# Designing a minibinder against NapF

A methionine on a loop of ferredoxin-type protein NapF, from Oceanithermus, marks the site discussed here, alongside a second loop rich in valine. The target sequence may be just one domain of the protein, and the binder is a 67-residue helical minibinder. All structures and binding effects here are model predictions, and experiments could show something different.

Target: MKRRALLTRLAPKSGRRVLPPYTGAGTDFSPCLSCHGPCVTACEEETGVLARDAQGRPFLDFLRAGCTFCRACLDACPEGVLAEPGRSPLAEVWIETGACLAHQGVVCVACKQACPENAVIFEGMMRPRINEACTGCGLCVPACPVEAVAWSG

Starting design: QSPLEEYIEALEEYAERNPGWREQVDMQIQYYRTYGPPLTREQFELSLLVYPEDAREMLRRGWERLQ

This is the structural model for those sequences.
């Protein structure tokens, strides 16, 4: 039996894609259909959190990385699809307590240590939760040893 | 020196060699001093998931000496 598989409750990937930080609800992604994706290439030089769907539209995938708000994707976009102003929070992020090692009585500070905004607050030693300081950057997601941190765009 | 103190010393040595783990190890030591180490192998094995594979064998040997 694989120990990680036994203890891992897969956090669902977002049912809605997380849009890049330099977009909004009205952003027109149609130019991405014919674009070669320099936004993703630029992001790979930083964190690699940005991916493209089958139609070439960029989105953030927190499975292995988070967003540092570095602007690399914005500066690389030749079509003006990515544009200021940035937005925050990028996503709703929460801890699934049934999967979380800390809520199960195991000392774990991985998500707190990964959070640059100090948005992970512990109630006692063992009950982390994410508060309103969260920017939705997703850095805590790959830091979790059991994929207990979920997110949605 | 007690087996618990030997185990805590192993954790401390790990944090000294691996500074990125300092906060995790310090909290682990505080918890064990307050509430004790895991009582069952199942609880212990769950606690290893926090650490990378290179730490787990060392921690397993330490825990076995507690038994």
């Amino acid at each position: 039996m694989k120990r990680r598989a036994l203890l891992t409750r897969l956090a669902p990937k977002s049912g809605r894609r997380v849009l890049p930080p330099y977009t909004g609800a009205g952003t027109d992604f149609s130019p991405c259909l014919s674009c070669h994706g320099p936004c993703v290439t630029a992001c790979e030089e930083e964190t690699g959190v940005l991916a493209r769907d089958a139609q070439g539209r960029p989105f953030l995938d927190f499975l292995r990385a988070g967003c540092t708000f570095c602007r690399a994707c914005l500066d690389a976009c030749p079509e003006g699809v990515l544009a200021e102003p940035g937005r925050s929070p990028l996503a709703e992020v929460w801890i699934e307590t049934g999967a979380c090692l800390a809520h199960q009585g195991v000392v774990c500070v991985a998500c707190k240590q990964a959070c640059p905004e100090n948005a992970v607050i512990f109630e006692g030693m063992m009950r982390p939760r994410i508060n309103e300081a969260c920017t939705g950057c997703g850095l805590c997601v790959p830091a979790c040893p059991v994929e207990a941190v979920a997110w949605s765009g | 020196q007690s087996p618990l103190e030997e185990y805590i010393e192993a954790l401390e040595e790990y944090a000294e060699r691996n500074p990125g783990w300092r906060e995790q190890v310090d909290m682990q030591i505080q918890y064990y001093r307050t509430y004790g180490p895991p009582l069952t192998r199942e609880q212990f094995e769950l606690s290893l998931l926090v650490y990378p594979e290179d730490a787990r064998e060392m921690l397993r040997r330490g825990w076995e000496r507690l038994q």

Each variant is made from the running best, initially the starting design, and compared with it. Residues numbered above 100 belong to the target, and the others to the binder unless stated.

## Q24N

Q24, in helix 2, hydrogen-bonds to the backbone of V107 and V109 and rests against V109. Shortening it to asparagine is predicted to weaken binding greatly. N24 keeps its V109 contacts but loses the bond to V107, and M27 leaves M125. Glutamine's extra carbon probably lets the amide reach both backbone sites.

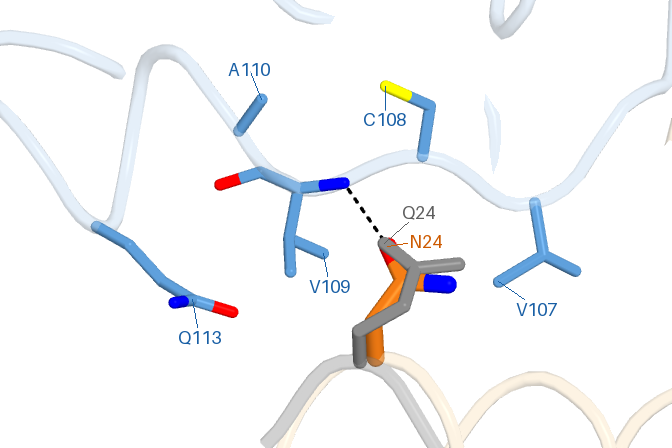
Q24N near target V107 and V109, with the old side chain gray, the new one orange and target residues blue. Each close-up shows one of several predicted models, with close polar atoms joined by dashes; the discussion ignores those that don't recur across predictions.

## Y31Q and L49E

Y31, in helix 2, lies against V107, M125 and M126, while L49, in helix 3, touches L101 and V146. This variant scores far below the running best. Q31 loses M125, as do M27 and Q30, and E49 loses V146. Polar side chains likely suit these greasy surfaces poorly, though either mutation could be responsible.

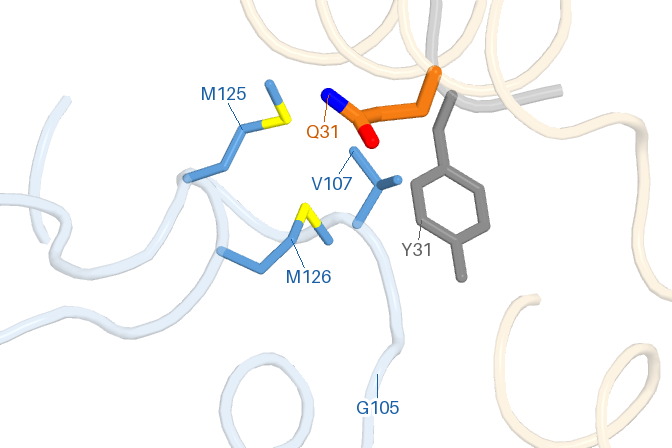
Y31Q with target V107, M125 and M126.

## Y31M and L49F

Here Y31 (against V107, M125 and M126) and L49 (against L101 and V146) both take nonpolar replacements. Predicted affinity is lower. M31 keeps the tyrosine's partners, F49 trades L101 for the target's L7, and Q30 loses M125. Shape may matter as well as hydrophobicity at one or both positions.

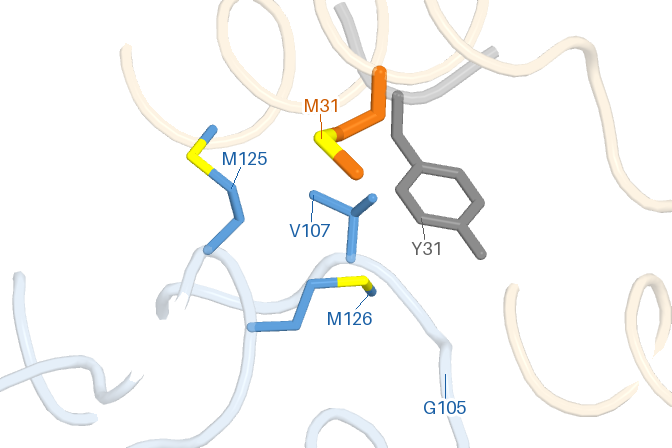
Y31M with target V107, M125 and M126.

## Q30M and V50L

Q30, in helix 2, touches M125, and V50, in helix 3, touches C108. Changing both gives a poorer predicted binder. M30 only grazes M125, while L50 stays on C108. M27 loses M125 and L49 loses L101, suggesting that the replacements disturb their neighbors' fit.

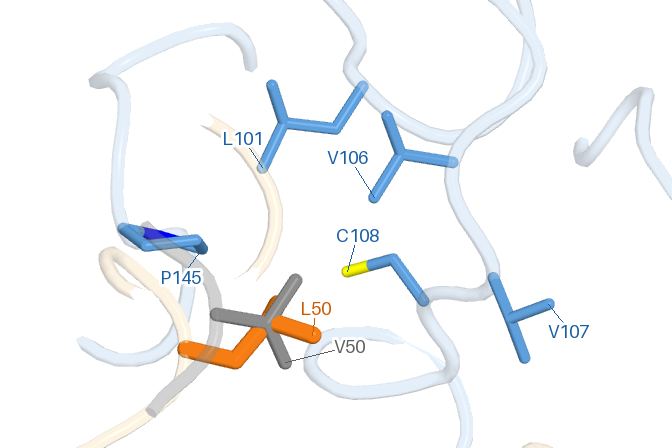
V50L with target L101, C108 and P145.

## L49M and V50N

L49 covers L101 and V146, and the adjacent V50 meets C108. The pair of mutations is predicted to be very damaging. No reliable binding pose emerges, so new contacts cannot be assigned. Burying asparagine's polar amide against C108 could be costly, but its effect is not isolated.

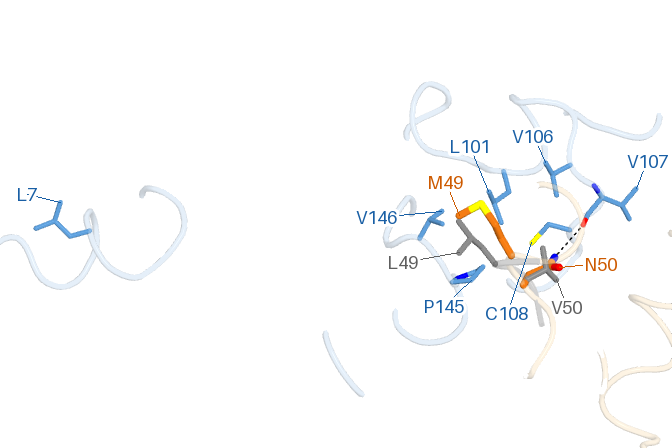
V50N and L49M with target L101, C108 and V146.

## Q28F

Q28, in helix 2, leans on V107. With phenylalanine here, predicted affinity is much lower. F28 still touches V107, but E23 loses V109. The bulky ring may shift the helix, although the contacts hardly account for so large a drop.

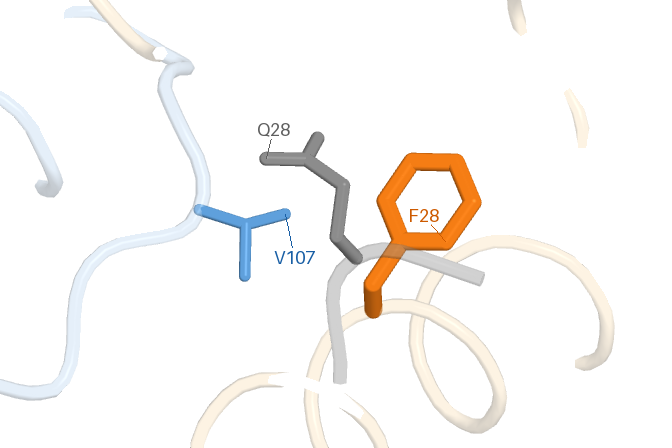
Q28F beside target V107.

## V50A

V50 sits against C108. Trimming it to alanine is predicted to be tolerated, scoring about the same, and the running best keeps valine. A50 still reaches C108, though L46 loses L101. A small nonpolar side chain seems sufficient here.

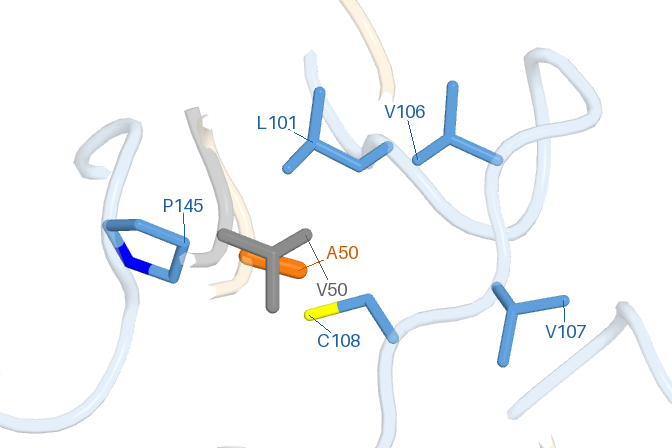
V50A with target L101, V106 and C108.

## Q30E and S47T

Q30 contacts M125, and S47, in helix 3, just brushes V106. The variant scores above the running best and replaces it, so both mutations carry forward. E30 and T47 make much the same contacts as their predecessors, and L49 loosens from L101. The contacts do not explain the gain, and neither mutation can be credited alone.

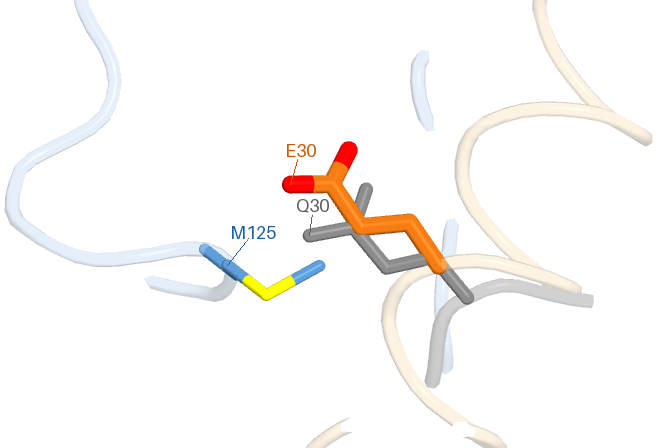
Q30E beside target M125.

## Q28E

Q28, which rests on V107, becomes an acid of similar size. This is predicted to weaken binding. E28 stays on V107, and E23 loses V109, as it does with Q28F. A charge beside valine may be unfavorable; together, the two variants suggest a preference for a neutral side chain of moderate size.

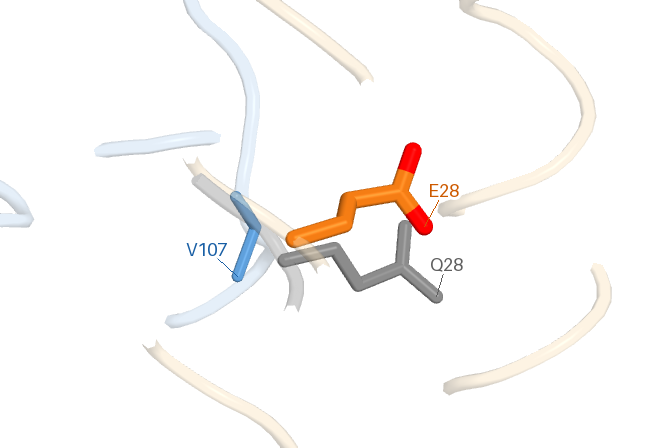
Q28E beside target V107.

## E23D and R41E

E23, in helix 2, forms a salt bridge with K112 and touches V109 and Q113. R41, in helix 3, has no lasting target contact. Predicted affinity is essentially unchanged, and neither mutation is kept. D23 retains only Q113, G20 loses its backbone hydrogen bond to Q113, and E41 makes no stable contact. The salt bridge may contribute little, unless R41E offsets its loss.

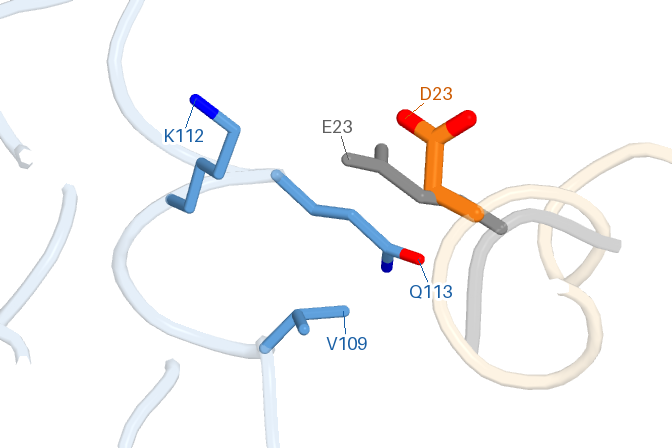
E23D with target V109, K112 and Q113.

## L49G

In the running best, L49 only skims L101, P145 and V146. Glycine here makes a much poorer predicted binder. G49 is left with a faint touch on P145. Such light contacts say little about a loss this large; glycine may also destabilize helix 3.

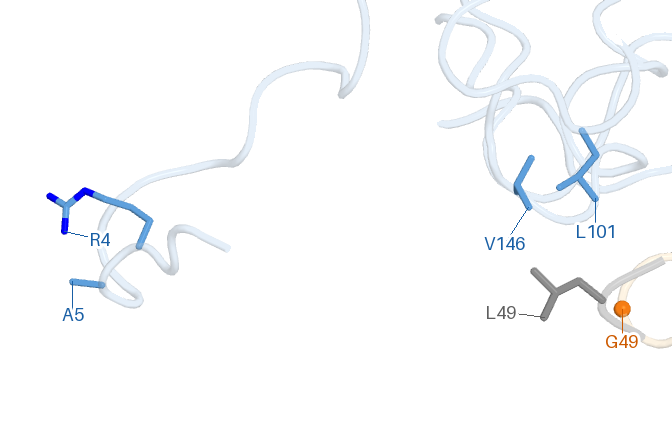
L49G with target L101 and V146.

## P52Y

P52, in the loop after helix 3, has no persistent contact with the target. The tyrosine variant scores far below the running best. Y52 finds no steady partner either, although Q43 gains a hydrogen bond to the G105 backbone and L49 settles onto L101. These contacts do not explain the loss. Proline's rigidity may help shape the binder's turn.

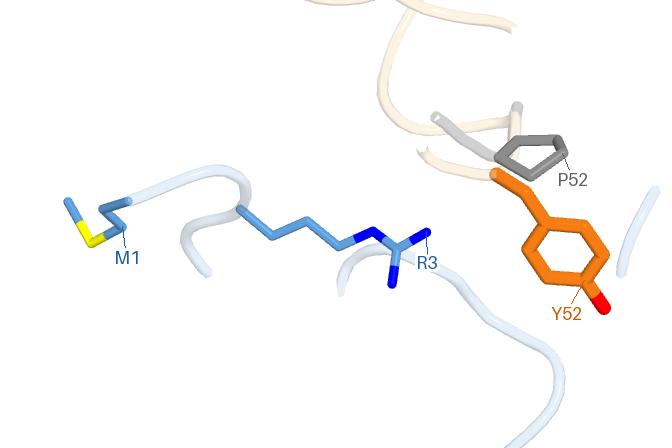
P52Y with the target's M1 and R3.

## L46I and E53V

L46, in helix 3, lies on V106, while E53, in helix 4, has no stable target partner. Together the mutations are predicted to weaken binding sharply. I46 touches both L101 and V106, V53 finds no partner, and E23 gains packing against K112, but G20 loses its bond to Q113. Both new residues are beta-branched, which may strain their helices.

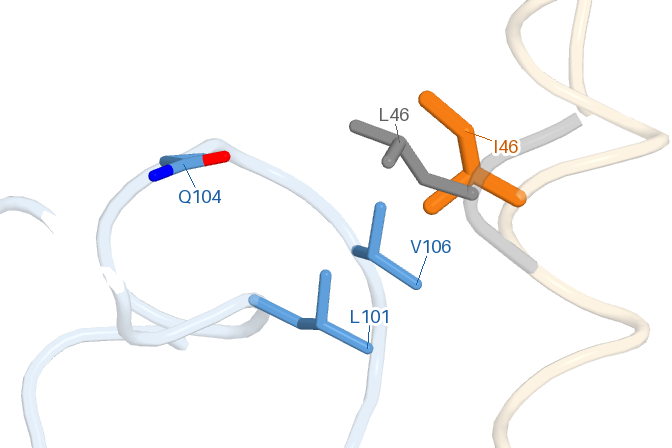
L46I with target L101, Q104 and V106.

## G20T and V50Y

G20, in helix 2, makes a backbone hydrogen bond to Q113, and V50 touches C108. With both enlarged, predicted affinity is far lower. T20 keeps the bond, and Y50 spreads over C108, A110 and P145, hydrogen-bonding to the A110 backbone. Q24 gains packing on V107, while E23 loses V109. Despite the added contacts, either larger residue may crowd the interface.

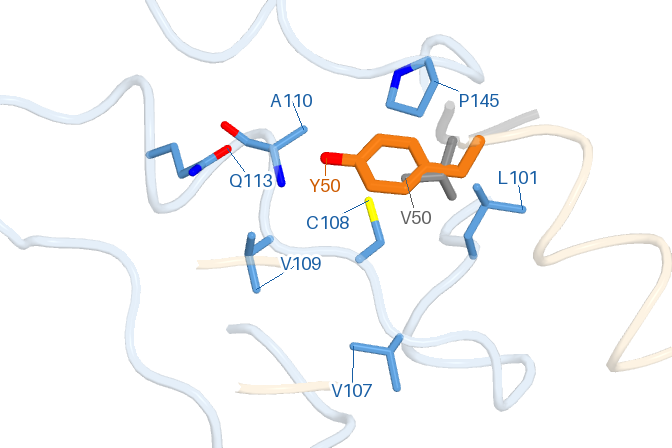
V50Y with target C108, A110 and P145.

## Q24W

Q24 holds the backbone of V107 and V109 through hydrogen bonds. Tryptophan is predicted to be severely damaging. The variant has no dependable pose. The large indole probably cannot fit this spot or reproduce the amide's bonding.

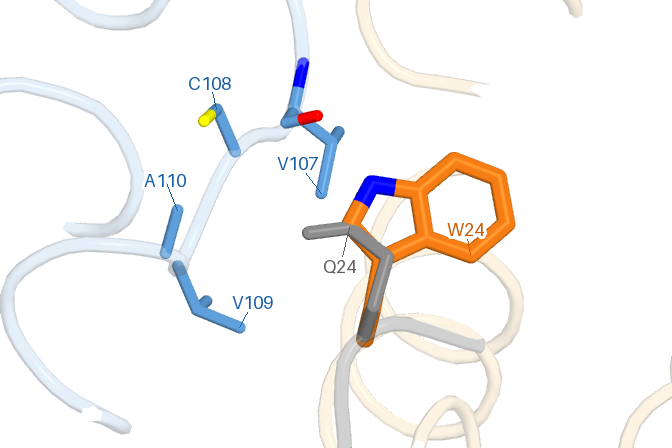
Q24W laid onto the earlier design's pose, with target V107 and V109.

## Y31F and V50E

Y31 contacts V107, M125 and M126, and V50 contacts C108. This combination is a far poorer predicted binder. Its placement on the target is too uncertain to read contacts from. Burying a charge near C108 is a plausible cause, but loss of the tyrosine hydroxyl cannot be ruled out.

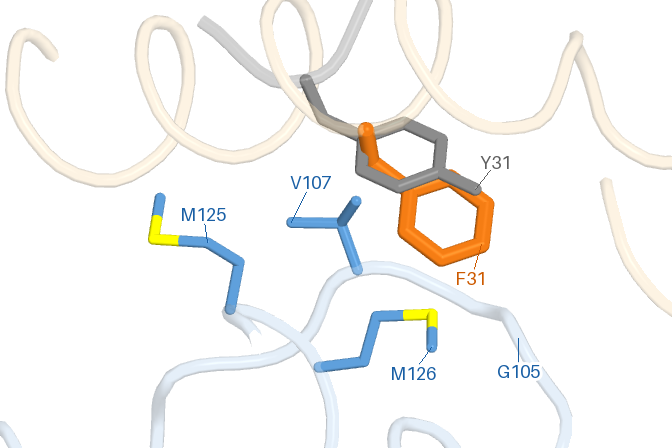
Y31F with target V107, M125 and M126.

## M27L

M27, in helix 2, nestles among V107, V109 and M125. Leucine is predicted to strengthen binding, and the variant becomes the running best. L27 keeps the same partners, and Q24 now also packs against V107. Leucine is less flexible than methionine and may fill this hydrophobic patch more snugly.

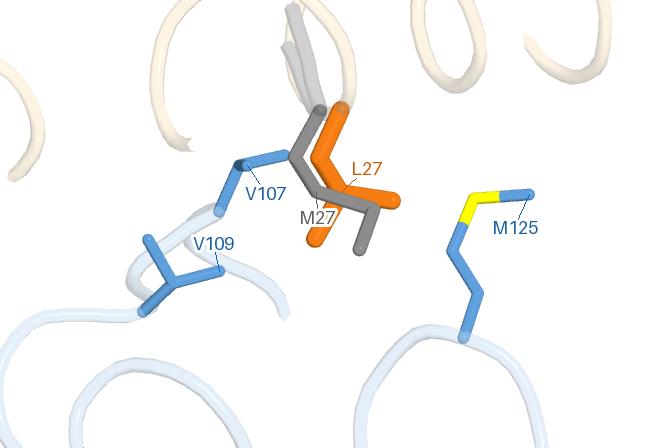
M27L with target V107, V109 and M125.

## L27E

L27 bridges V107, V109 and M125. Glutamate here scores below the running best. E27 keeps only V109; Q24 loses its packing on V107 and E30 loses M125, though L49 regains L101. A carboxylate is likely a poor match for this nonpolar patch.

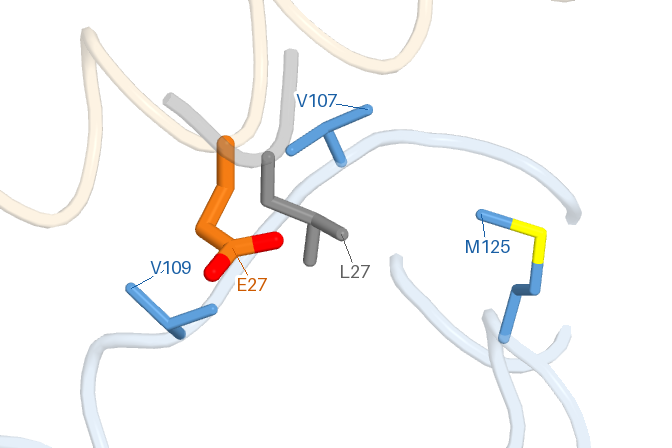
L27E with target V107, V109 and M125.

## Q24R

Q24 now packs against V107 and V109 while bonding to their backbone. Arginine is predicted to be strongly damaging. R24 still touches V109 but swaps the backbone bonds for a hydrogen bond to Q113. Y31 gains a bond to the G105 backbone, while G20 and E23 lose Q113 and Y35 loses M125. As with asparagine and tryptophan, the likely problem is a failure to match glutamine's reach and bonding.

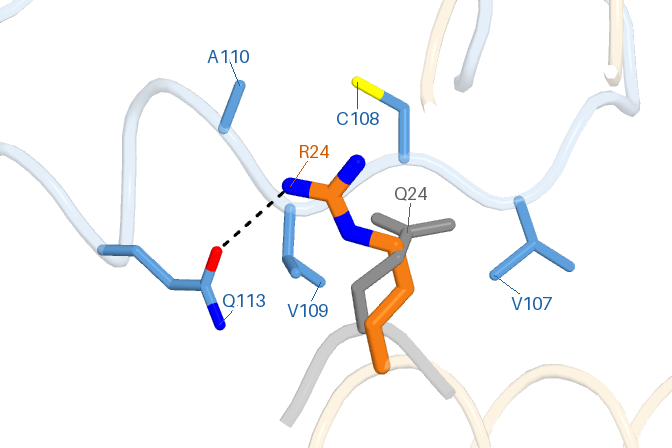
Q24R with target V107, V109 and Q113.

## The resulting design

The best design overall carries M27L, Q30E and S47T. Its predicted affinity is far higher than that of the starting design, and its interface is modelled with confidence.

Final design: QSPLEEYIEALEEYAERNPGWREQVDLQIEYYRTYGPPLTREQFELTLLVYPEDAREMLRRGWERLQ

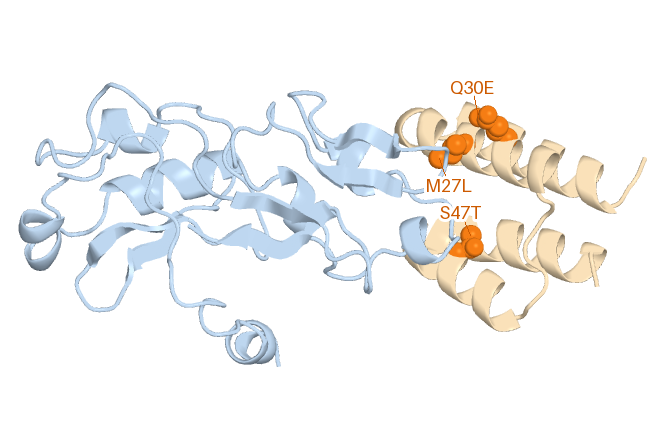
The whole final complex, with the target pale blue, the binder pale orange and side chains that differ from the start as orange spheres.

## What this target wants from a binder

The predictions favor a helix laid across the nonpolar patch of V107, V109, M125 and M126. Position 24 needs glutamine to bond to the loop backbone, and position 27 a hydrophobic side chain, with leucine the best tried. Q28 flanks V107, and E30, Y31 and Y35 surround M125. Y31 is worth keeping, though it is never changed alone, and E30 is favored only as tested with T47. The E23 salt bridge to K112 appears less important.

On helix 3, the predictions favor keeping L46 against L101 and V106, with valine or alanine at position 50 facing C108. L49 and P52 appear to matter despite little direct contact, perhaps by supporting the binder's shape. They argue against acids at 27 and 28, bulky rings at 24 and 28, glycine at 49 and, less certainly, large or polar residues at 50. Extra contacts alone do not make a better predicted binder.